Side-chain changes in a minibinder against RimI

The site on ribosomal protein S18 acetylase RimI from Kaistiaceae poses a mixed chemical problem: leucine, methionine, valine and aromatic side chains lie among glutamates, arginines and a lysine. Covering nonpolar surface is generally favorable, but taking water away from a charged group costs energy unless a polar partner replaces it.

Target sequence: MKLASMSTIDTTRLSIGDAHELAPLLAACAQERNRGAPRRPDEFYAELLLNDRTAEILGARLEGRLAGFAVFFDLPDMMNGRRIGQLNEMFVIQDSREQGVEKALLDAVAGEAAKRDWDNLRWLVPEKPPVARALAERFGHPGGWAAFSVAIR

Starting binder, 71 residues: SDKPLSDRLVEVMKEFVEELEEKVKSGNASDEDKETLAALKKILSKSDVFDALFFLLFGPGSGYESITISN

Predicted starting complex, target first:
């Protein structure tokens, strides 16, 4: 076994056996977004996500401990026979931030493109603050579509 | 060569700052340009620039339901 010398960061696909480790990270992520208490135990949501037929989860481990995750979808790109990576979530638990985990996680998601024949990596950019969109338009290219939501119930 | 996507992000941000600074110097910057520059300079002043960029672009924003596709 190779001993960690400094900050060792490993990225792997997560599976149902990782639910216990993922659960607290999902809870922390939800707290940063939700402001409300979950109605089920944290492991319930982790198992639901890890058993999903379409969502895939990359985990980043810092010194062997799960420190962050990304939720993405490998989707067909309509009418051209290629594929798209849709990135829905990336999160690093607060006490593991600023130690290279964020960089490793983004680069691991980008690395999936070669394995999966993606044309693009696509994600949704926050509307606020405006600098987020301004930077995103220079980093990538706009898709030419607006996204809208309508509540169903 | 093939730079990691993370390094490309930092480069793009720095190039954008340089461009906006030139607009300000030449008197061609809009109010929006000045606000954007101020925000980017705050990010550059962080001890970990990439962490700040990561959460700006990919992190959990202040609202769940905001969906934006850049043009």
């Amino acid at each position: 076994m190779k001993l960690a010398s400094m900050s060792t960061i490993d990225t792997t696909r997560l599976s149902i056996g990782d639910a216990h480790e993922l659960a607290p990270l999902l809870a922390a992520c939800a707290q940063e977004r939700n402001r409300g208490a979950p109605r089920r135990p944290d492991e319930f949501y982790a198992e639901l996500l890890l058993n999903d037929r379409t969502a895939e989860i990359l985990g980043a481990r810092l010194e062997g401990r799960l420190a962050g995750f990304a939720v993405f979808f490998d989707l067909p790109d309509m009418m051209n026979g290629r594929r798209i990576g849709q990135l829905n979530e990336m999160f690093v638990i607060q006490d593991s931030r600023e130690q290279g985990v964020e960089k490793a996680l983004l680069d691991a998601v980008a690395g999936e493109a070669a394995k999966r024949d993606w044309d693009n990596l696509r994600w949704l950019v926050p509307e606020k603050p405006p600098v987020a969109r301004a930077l995103a338009e220079r980093f990538g290219h706009p898709g030419g579509w607006a996204a809208f939501s309508v509540a169903i119930r | 060569s093939d730079k990691p996507l993370s390094d490309r992000l930092v480069e793009v941000m720095k190039e954008f700052v340089e461009e906006l600074e030139e607009k300000v110097k030449s008197g061609n910057a809009s109010d929006e340009d000045k606000e954007t520059l101020a925000a980017l300079k705050k990010i550059l002043s962080k001890s970990d620039v990439f962490d700040a960029l990561f959460f700006l672009l990919f992190g959990p924003g202040s609202g769940y339901e905001s969906i934006t596709i850049s043009n």

Every structure and binding effect described here is predicted by computation, and none is measured. Each variant is made from, and compared with, the template, meaning the best design so far. Changes are always in the binder.

1. Predicted affinity following F58Y/T68Y turns out lower. Phe58 in helix 3 sits among target Leu87, Met90, Leu106 and Trp123. Tyr58 instead meets target Arg33 and hydrogen-bonds to Trp123, and the binder shifts. Tyr68 loses the threonine's hydrogen bond to the target's Val125 backbone. Either loss could be responsible.

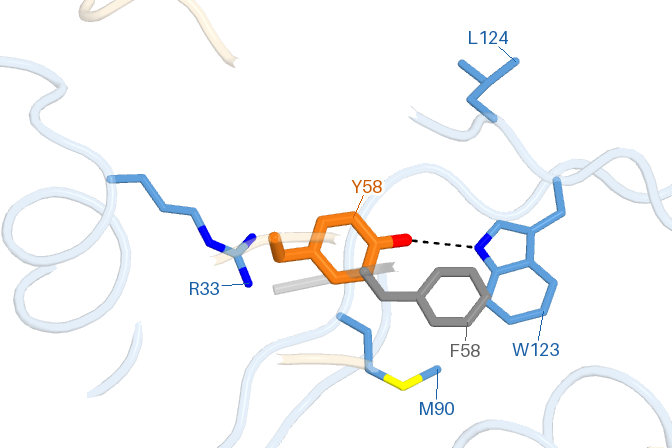
F58Y near target Arg33, Met90 and Trp123, with the old side chain gray, the new one orange and target residues blue. Dashes in these pictures mark polar contacts in a single prediction; only those that persist from model to model count as bonds in the text.

2. The S47R/F54M variant is dropped; it is predicted to bind worse. Loop position 47 only grazes target Glu98 either way. In helix 3, Met54 keeps target Met90 and Glu102 but loses Val92, suggesting that a flexible chain fills this space less well than a ring.

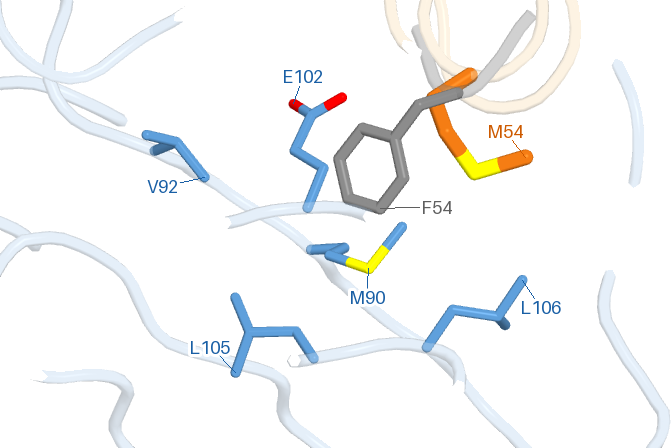
F54M beside target Met90, Val92 and Glu102.

3. I69A/S70N strengthens predicted binding, and this variant becomes the template. Near the C-terminus, Ile69 only brushes the target, while Ser70 makes a backbone hydrogen bond with target Gly143. Neither replacement holds a steady contact, and the binder repositions. The contacts do not explain the gain.

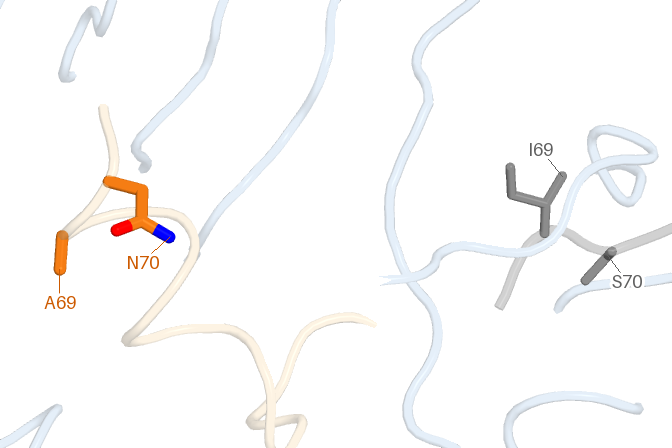
I69A/S70N, with no target residue near enough to draw.

4. L9M/V12Q is expected to weaken the complex. In helix 1, Met9 keeps target Phe139 but trades Leu135 for Leu106. Gln12 replaces valine's packing against target Arg138 with a hydrogen bond to its backbone. The binder moves and its Phe16 also leaves Leu135, so the new bond may not repay the lost nonpolar contact.

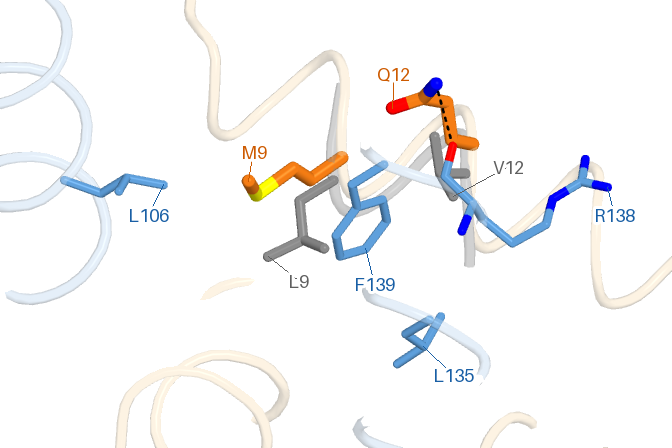
L9M/V12Q with target Leu106, Leu135, Arg138 and Phe139.

5. Computed affinity following D48H/N71L turns out lower. His48 removes a like-charge pairing between the binder's loop and target Glu98 and hydrogen-bonds to that residue's backbone, but binder Ser47 loses its own bond to Glu98. Leu71 finds no stable partner. Relieving an apparent repulsion is not enough here.

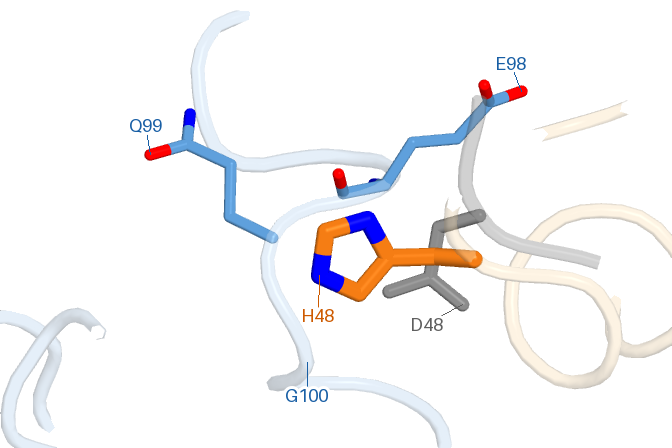
D48H beside target Glu98, Gln99 and Gly100.

6. The F55Y/I67M/N71L variant is a keeper, predicted to bind better, and becomes the template. Phe55 in helix 3 rests against target Arg97; Tyr55 packs against and hydrogen-bonds to both Arg97 and Glu102, its hydroxyl plausibly suiting this charged edge. Two previously idle positions also engage: Met67 with target Gln86, Asn88 and Leu124, and Leu71 with target Phe73. No single change can be given the credit.

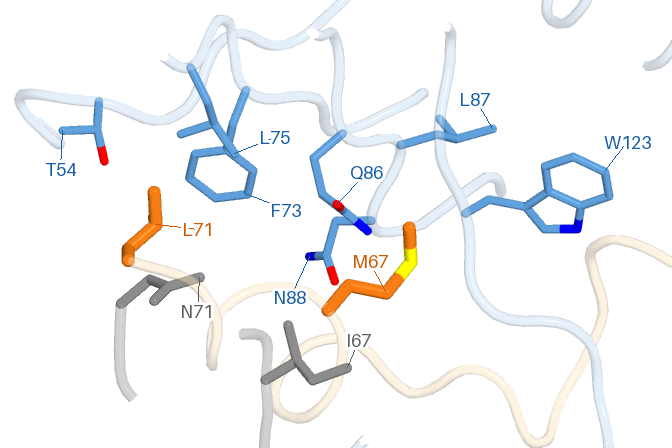
I67M/N71L with target residues including Phe73, Gln86 and Asn88.

7. L9M/F54Y/S66P greatly weakens modelled binding. Met9 again leaves target Leu135, Pro66 in helix 4 meets target Arg33, and binder Leu71 loses target Phe73. Tyr54 keeps the phenylalanine's target partners, Met90 and Glu102, but its hydroxyl gains no hydrogen bond to the target, which could make it costly to bury.

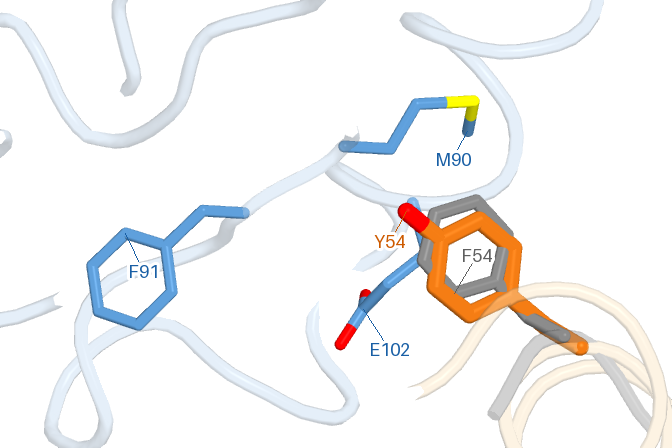
F54Y beside target Met90, Phe91 and Glu102.

8. T36V/D48H/F58Q is expected to weaken the complex. Val36 in helix 2 gains packing with target Val131, and His48 bonds to the target's Gly100 backbone. Gln58 bonds to the backbone of target Met90 but gives up the ring's hydrophobic packing, and the binder shifts. That vacated pocket is a likely cost.

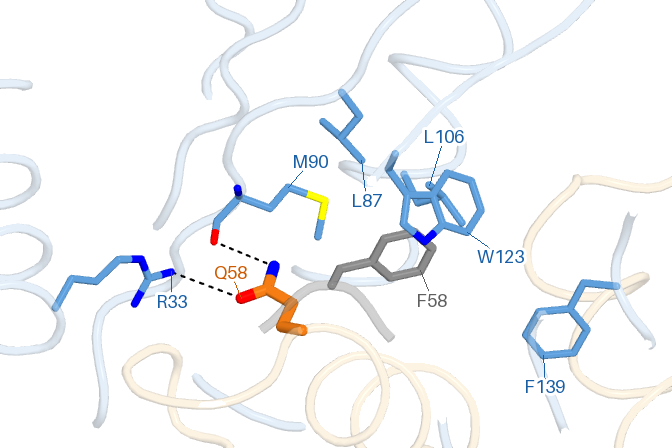
F58Q among target Leu87, Met90, Leu106 and Trp123.

9. Predicted affinity following L9M/S66P turns out lower. Met9 swaps target Leu135 for Leu106. Pro66 reaches target Leu124, but proline may distort helix 4, and binder Leu71 leaves target Phe73. Variant 7 differs only by F54Y and fares much worse against the same template, which suggests that the hydroxyl at 54 carries its own penalty.

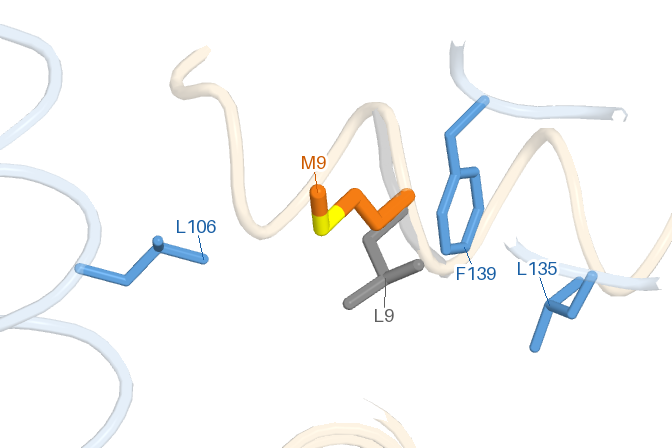
L9M with target Leu106, Leu135 and Phe139.

10. The D48H/S62D/E65Q variant is dropped; its computed binding is worse. His48 adds contact with target Gln99, and Asp62, like the serine, has no lasting partner. Gln65 in helix 4 forfeits a salt bridge to target Arg35, a plausible cost, although the binder also moves.

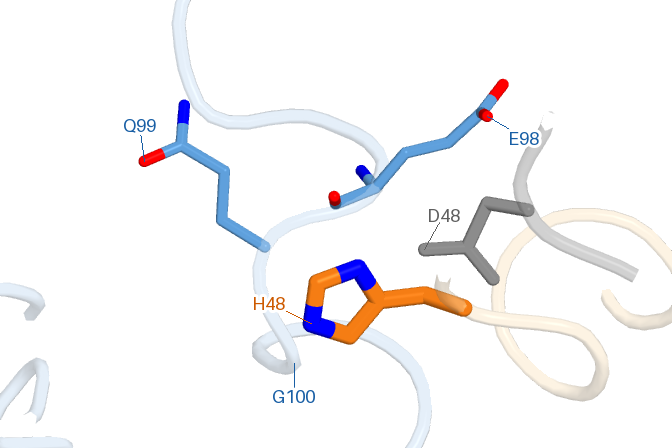
D48H near target Glu98, Gln99 and Gly100.

11. F58I/L71M weakens predicted binding. Ile58 retains target Met90 and Leu106 but does not reach Leu87 or Trp123, and Met71 loses target Phe73. Nonpolar character alone seems insufficient at 58, though the terminal change may share the blame.

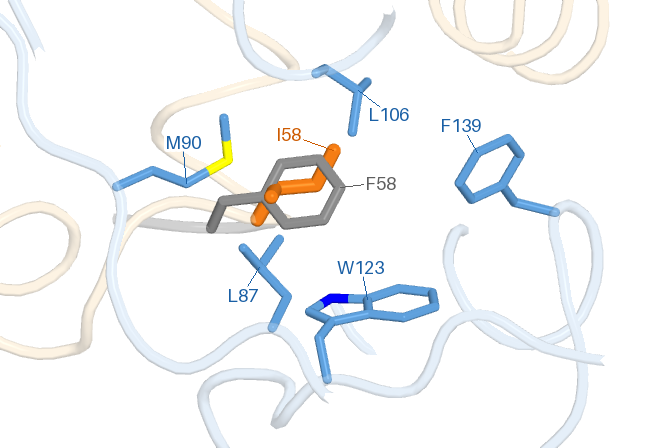
F58I among target Leu87, Met90, Leu106 and Trp123.

12. Y55M/L56T is expected to weaken the complex severely. Met55 still touches target Arg97 but loses the hydrogen bonds to it and to Glu102. Next along helix 3, Leu56 covers target Pro129, Val131 and Ala132, whereas the shorter, more polar threonine reaches only Ala132. Both losses probably matter.

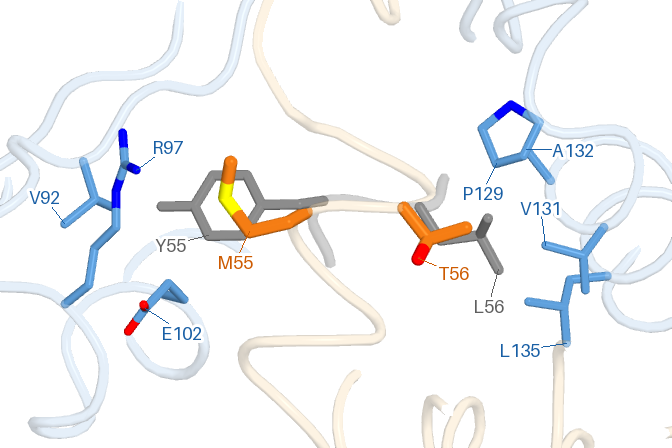
Y55M/L56T with target Arg97, Glu102, Pro129, Val131 and Ala132.

13. Modelled affinity following L56D/M67I turns out far lower. Asp56 hardly engages the nonpolar patch that leucine covers, as might be expected of a carboxylate that prefers water. Ile67 leaves the methionine's partners for target Leu49 and Val71, while binder Leu71 moves from target Phe73 to Tyr45.

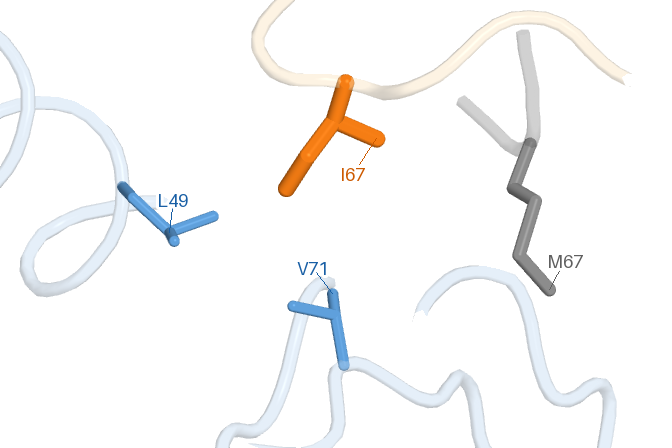
M67I beside target Leu49 and Val71.

14. The F50V/E65H variant is dropped; it is expected to bind worse. Phe50 in helix 3 spans target Glu102, Lys103 and Leu106, while the smaller valine touches only Lys103. His65 loses the salt bridge to target Arg35. The effects of packing and charge cannot be separated here.

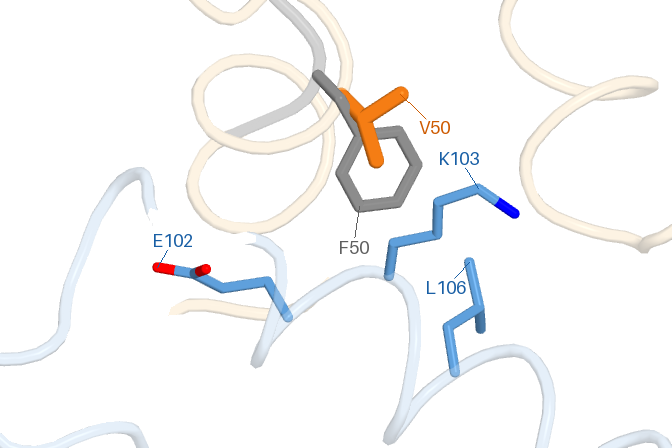
F50V with target Glu102, Lys103 and Leu106.

15. F16I/A39V/Y55T sharply weakens predicted binding. Ile16 in helix 1 keeps target Leu135 and Arg138 but loses Ala134, and Val39 meets target Val131 just as alanine does. Thr55 appears too short for target Arg97 and Glu102 and has no steady contact, the most conspicuous loss among these changes.

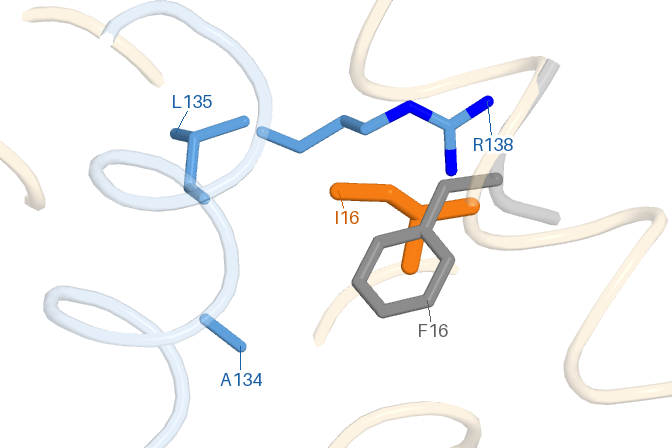
F16I beside target Ala134, Leu135 and Arg138.

16. F54N/F58L is expected to weaken the complex greatly. Both rings normally press against target Met90, and their replacements make only glancing contacts. The binder shifts, and its Tyr55 loses the hydrogen bond to target Arg97. The two rings may together hold helix 3 in place.

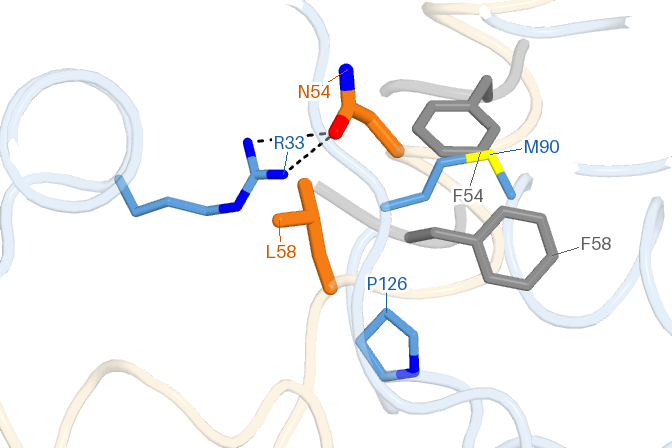
F54N/F58L near target Arg33, Met90 and Pro126.

17. Computed affinity following F16E/M67K turns out lower. Glu16 gains a salt bridge to target Arg138 but abandons Ala134 and Leu135. Lys67 keeps none of the methionine's packing, and binder Leu71 loses target Phe73. The added charge pairing apparently does not make up for the uncovered surface.

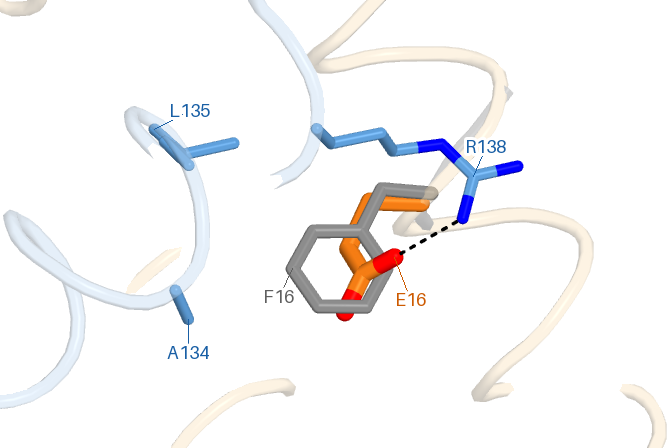
F16E beside target Ala134, Leu135 and Arg138.

18. The S6N/Y55W variant is dropped; it is modelled as binding worse. Trp55 adds packing with target Phe91 and Val92 and still bonds to Glu102, but no longer to Arg97. In helix 1, Asn6 keeps a side-chain bond to target Asp107, while the backbone bonds from binder positions 5 and 6 disappear. The binder shifts, perhaps to accommodate the larger side chains.

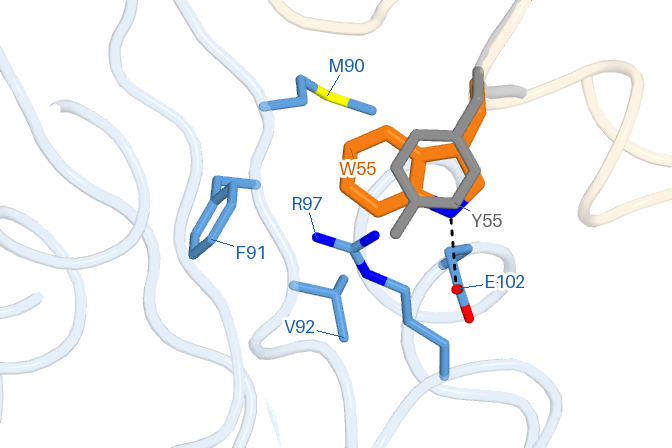
Y55W among target Phe91, Val92, Arg97 and Glu102.

19. E19I/L56E greatly weakens predicted binding. Ile19 in helix 1 gives up a salt bridge to target Arg138. Glu56 keeps target Val131 but loses Pro129 and Ala132. As with threonine and aspartate, a polar group seems ill suited to this patch, although none of these is tested alone.

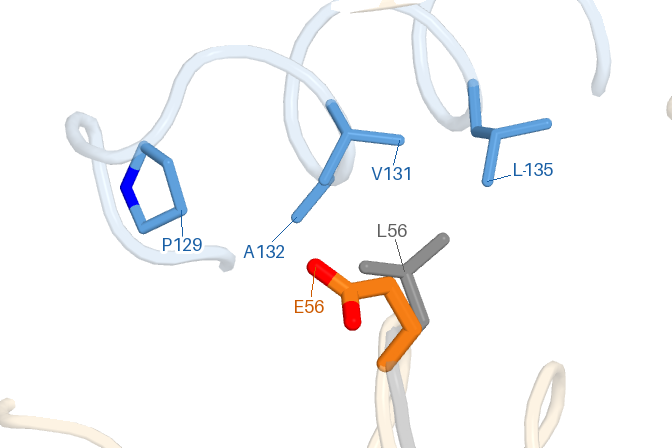
L56E with target Pro129, Val131, Ala132 and Leu135.

The best design overall is variant 6, which carries F55Y/I67M/I69A/S70N/N71L. It is predicted to bind better than the starting design, and its interface is modelled with confidence.

Final sequence: SDKPLSDRLVEVMKEFVEELEEKVKSGNASDEDKETLAALKKILSKSDVFDALFYLLFGPGSGYESMTANL

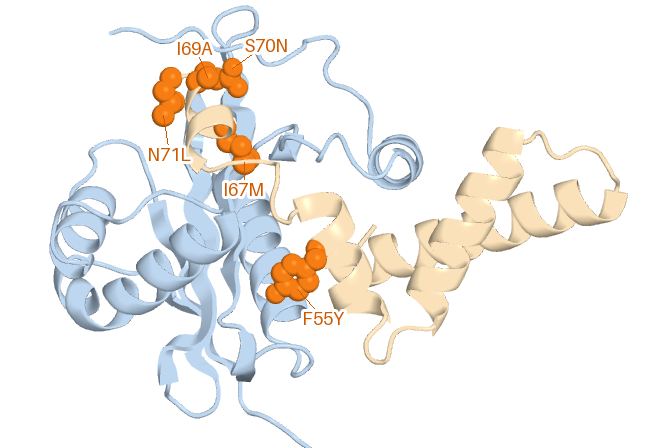
The whole final complex, with the target pale blue, the binder pale orange and side chains that differ from the start as orange spheres.

The predictions favor a binder whose helix 3 supplies a closely fitted nonpolar core, though most positional preferences are inferred from combined changes. Phe50 lies against target Lys103 and Leu106, Phe54 against target Met90, Phe58 in the pocket lined by target Leu87 and Trp123, and Leu56 over target Pro129, Val131 and Ala132. At the charged edge, tyrosine is favored at 55, where it bonds to both target Arg97 and Glu102.

Around that core, the predictions favor Leu9 and Phe16 on target Leu135, Ser6 at target Asp107, and glutamates at 19 and 65 facing target Arg138 and Arg35. Met67 and Leu71 extend the packing to target Leu124 and Phe73. They disfavor smaller or polar side chains at 54 and 58, tyrosine included, polar or acidic ones at 56, methionine at 9, histidine at 48 and proline at 66. More generally, they argue against giving up fitted nonpolar packing to gain a hydrogen bond or salt bridge.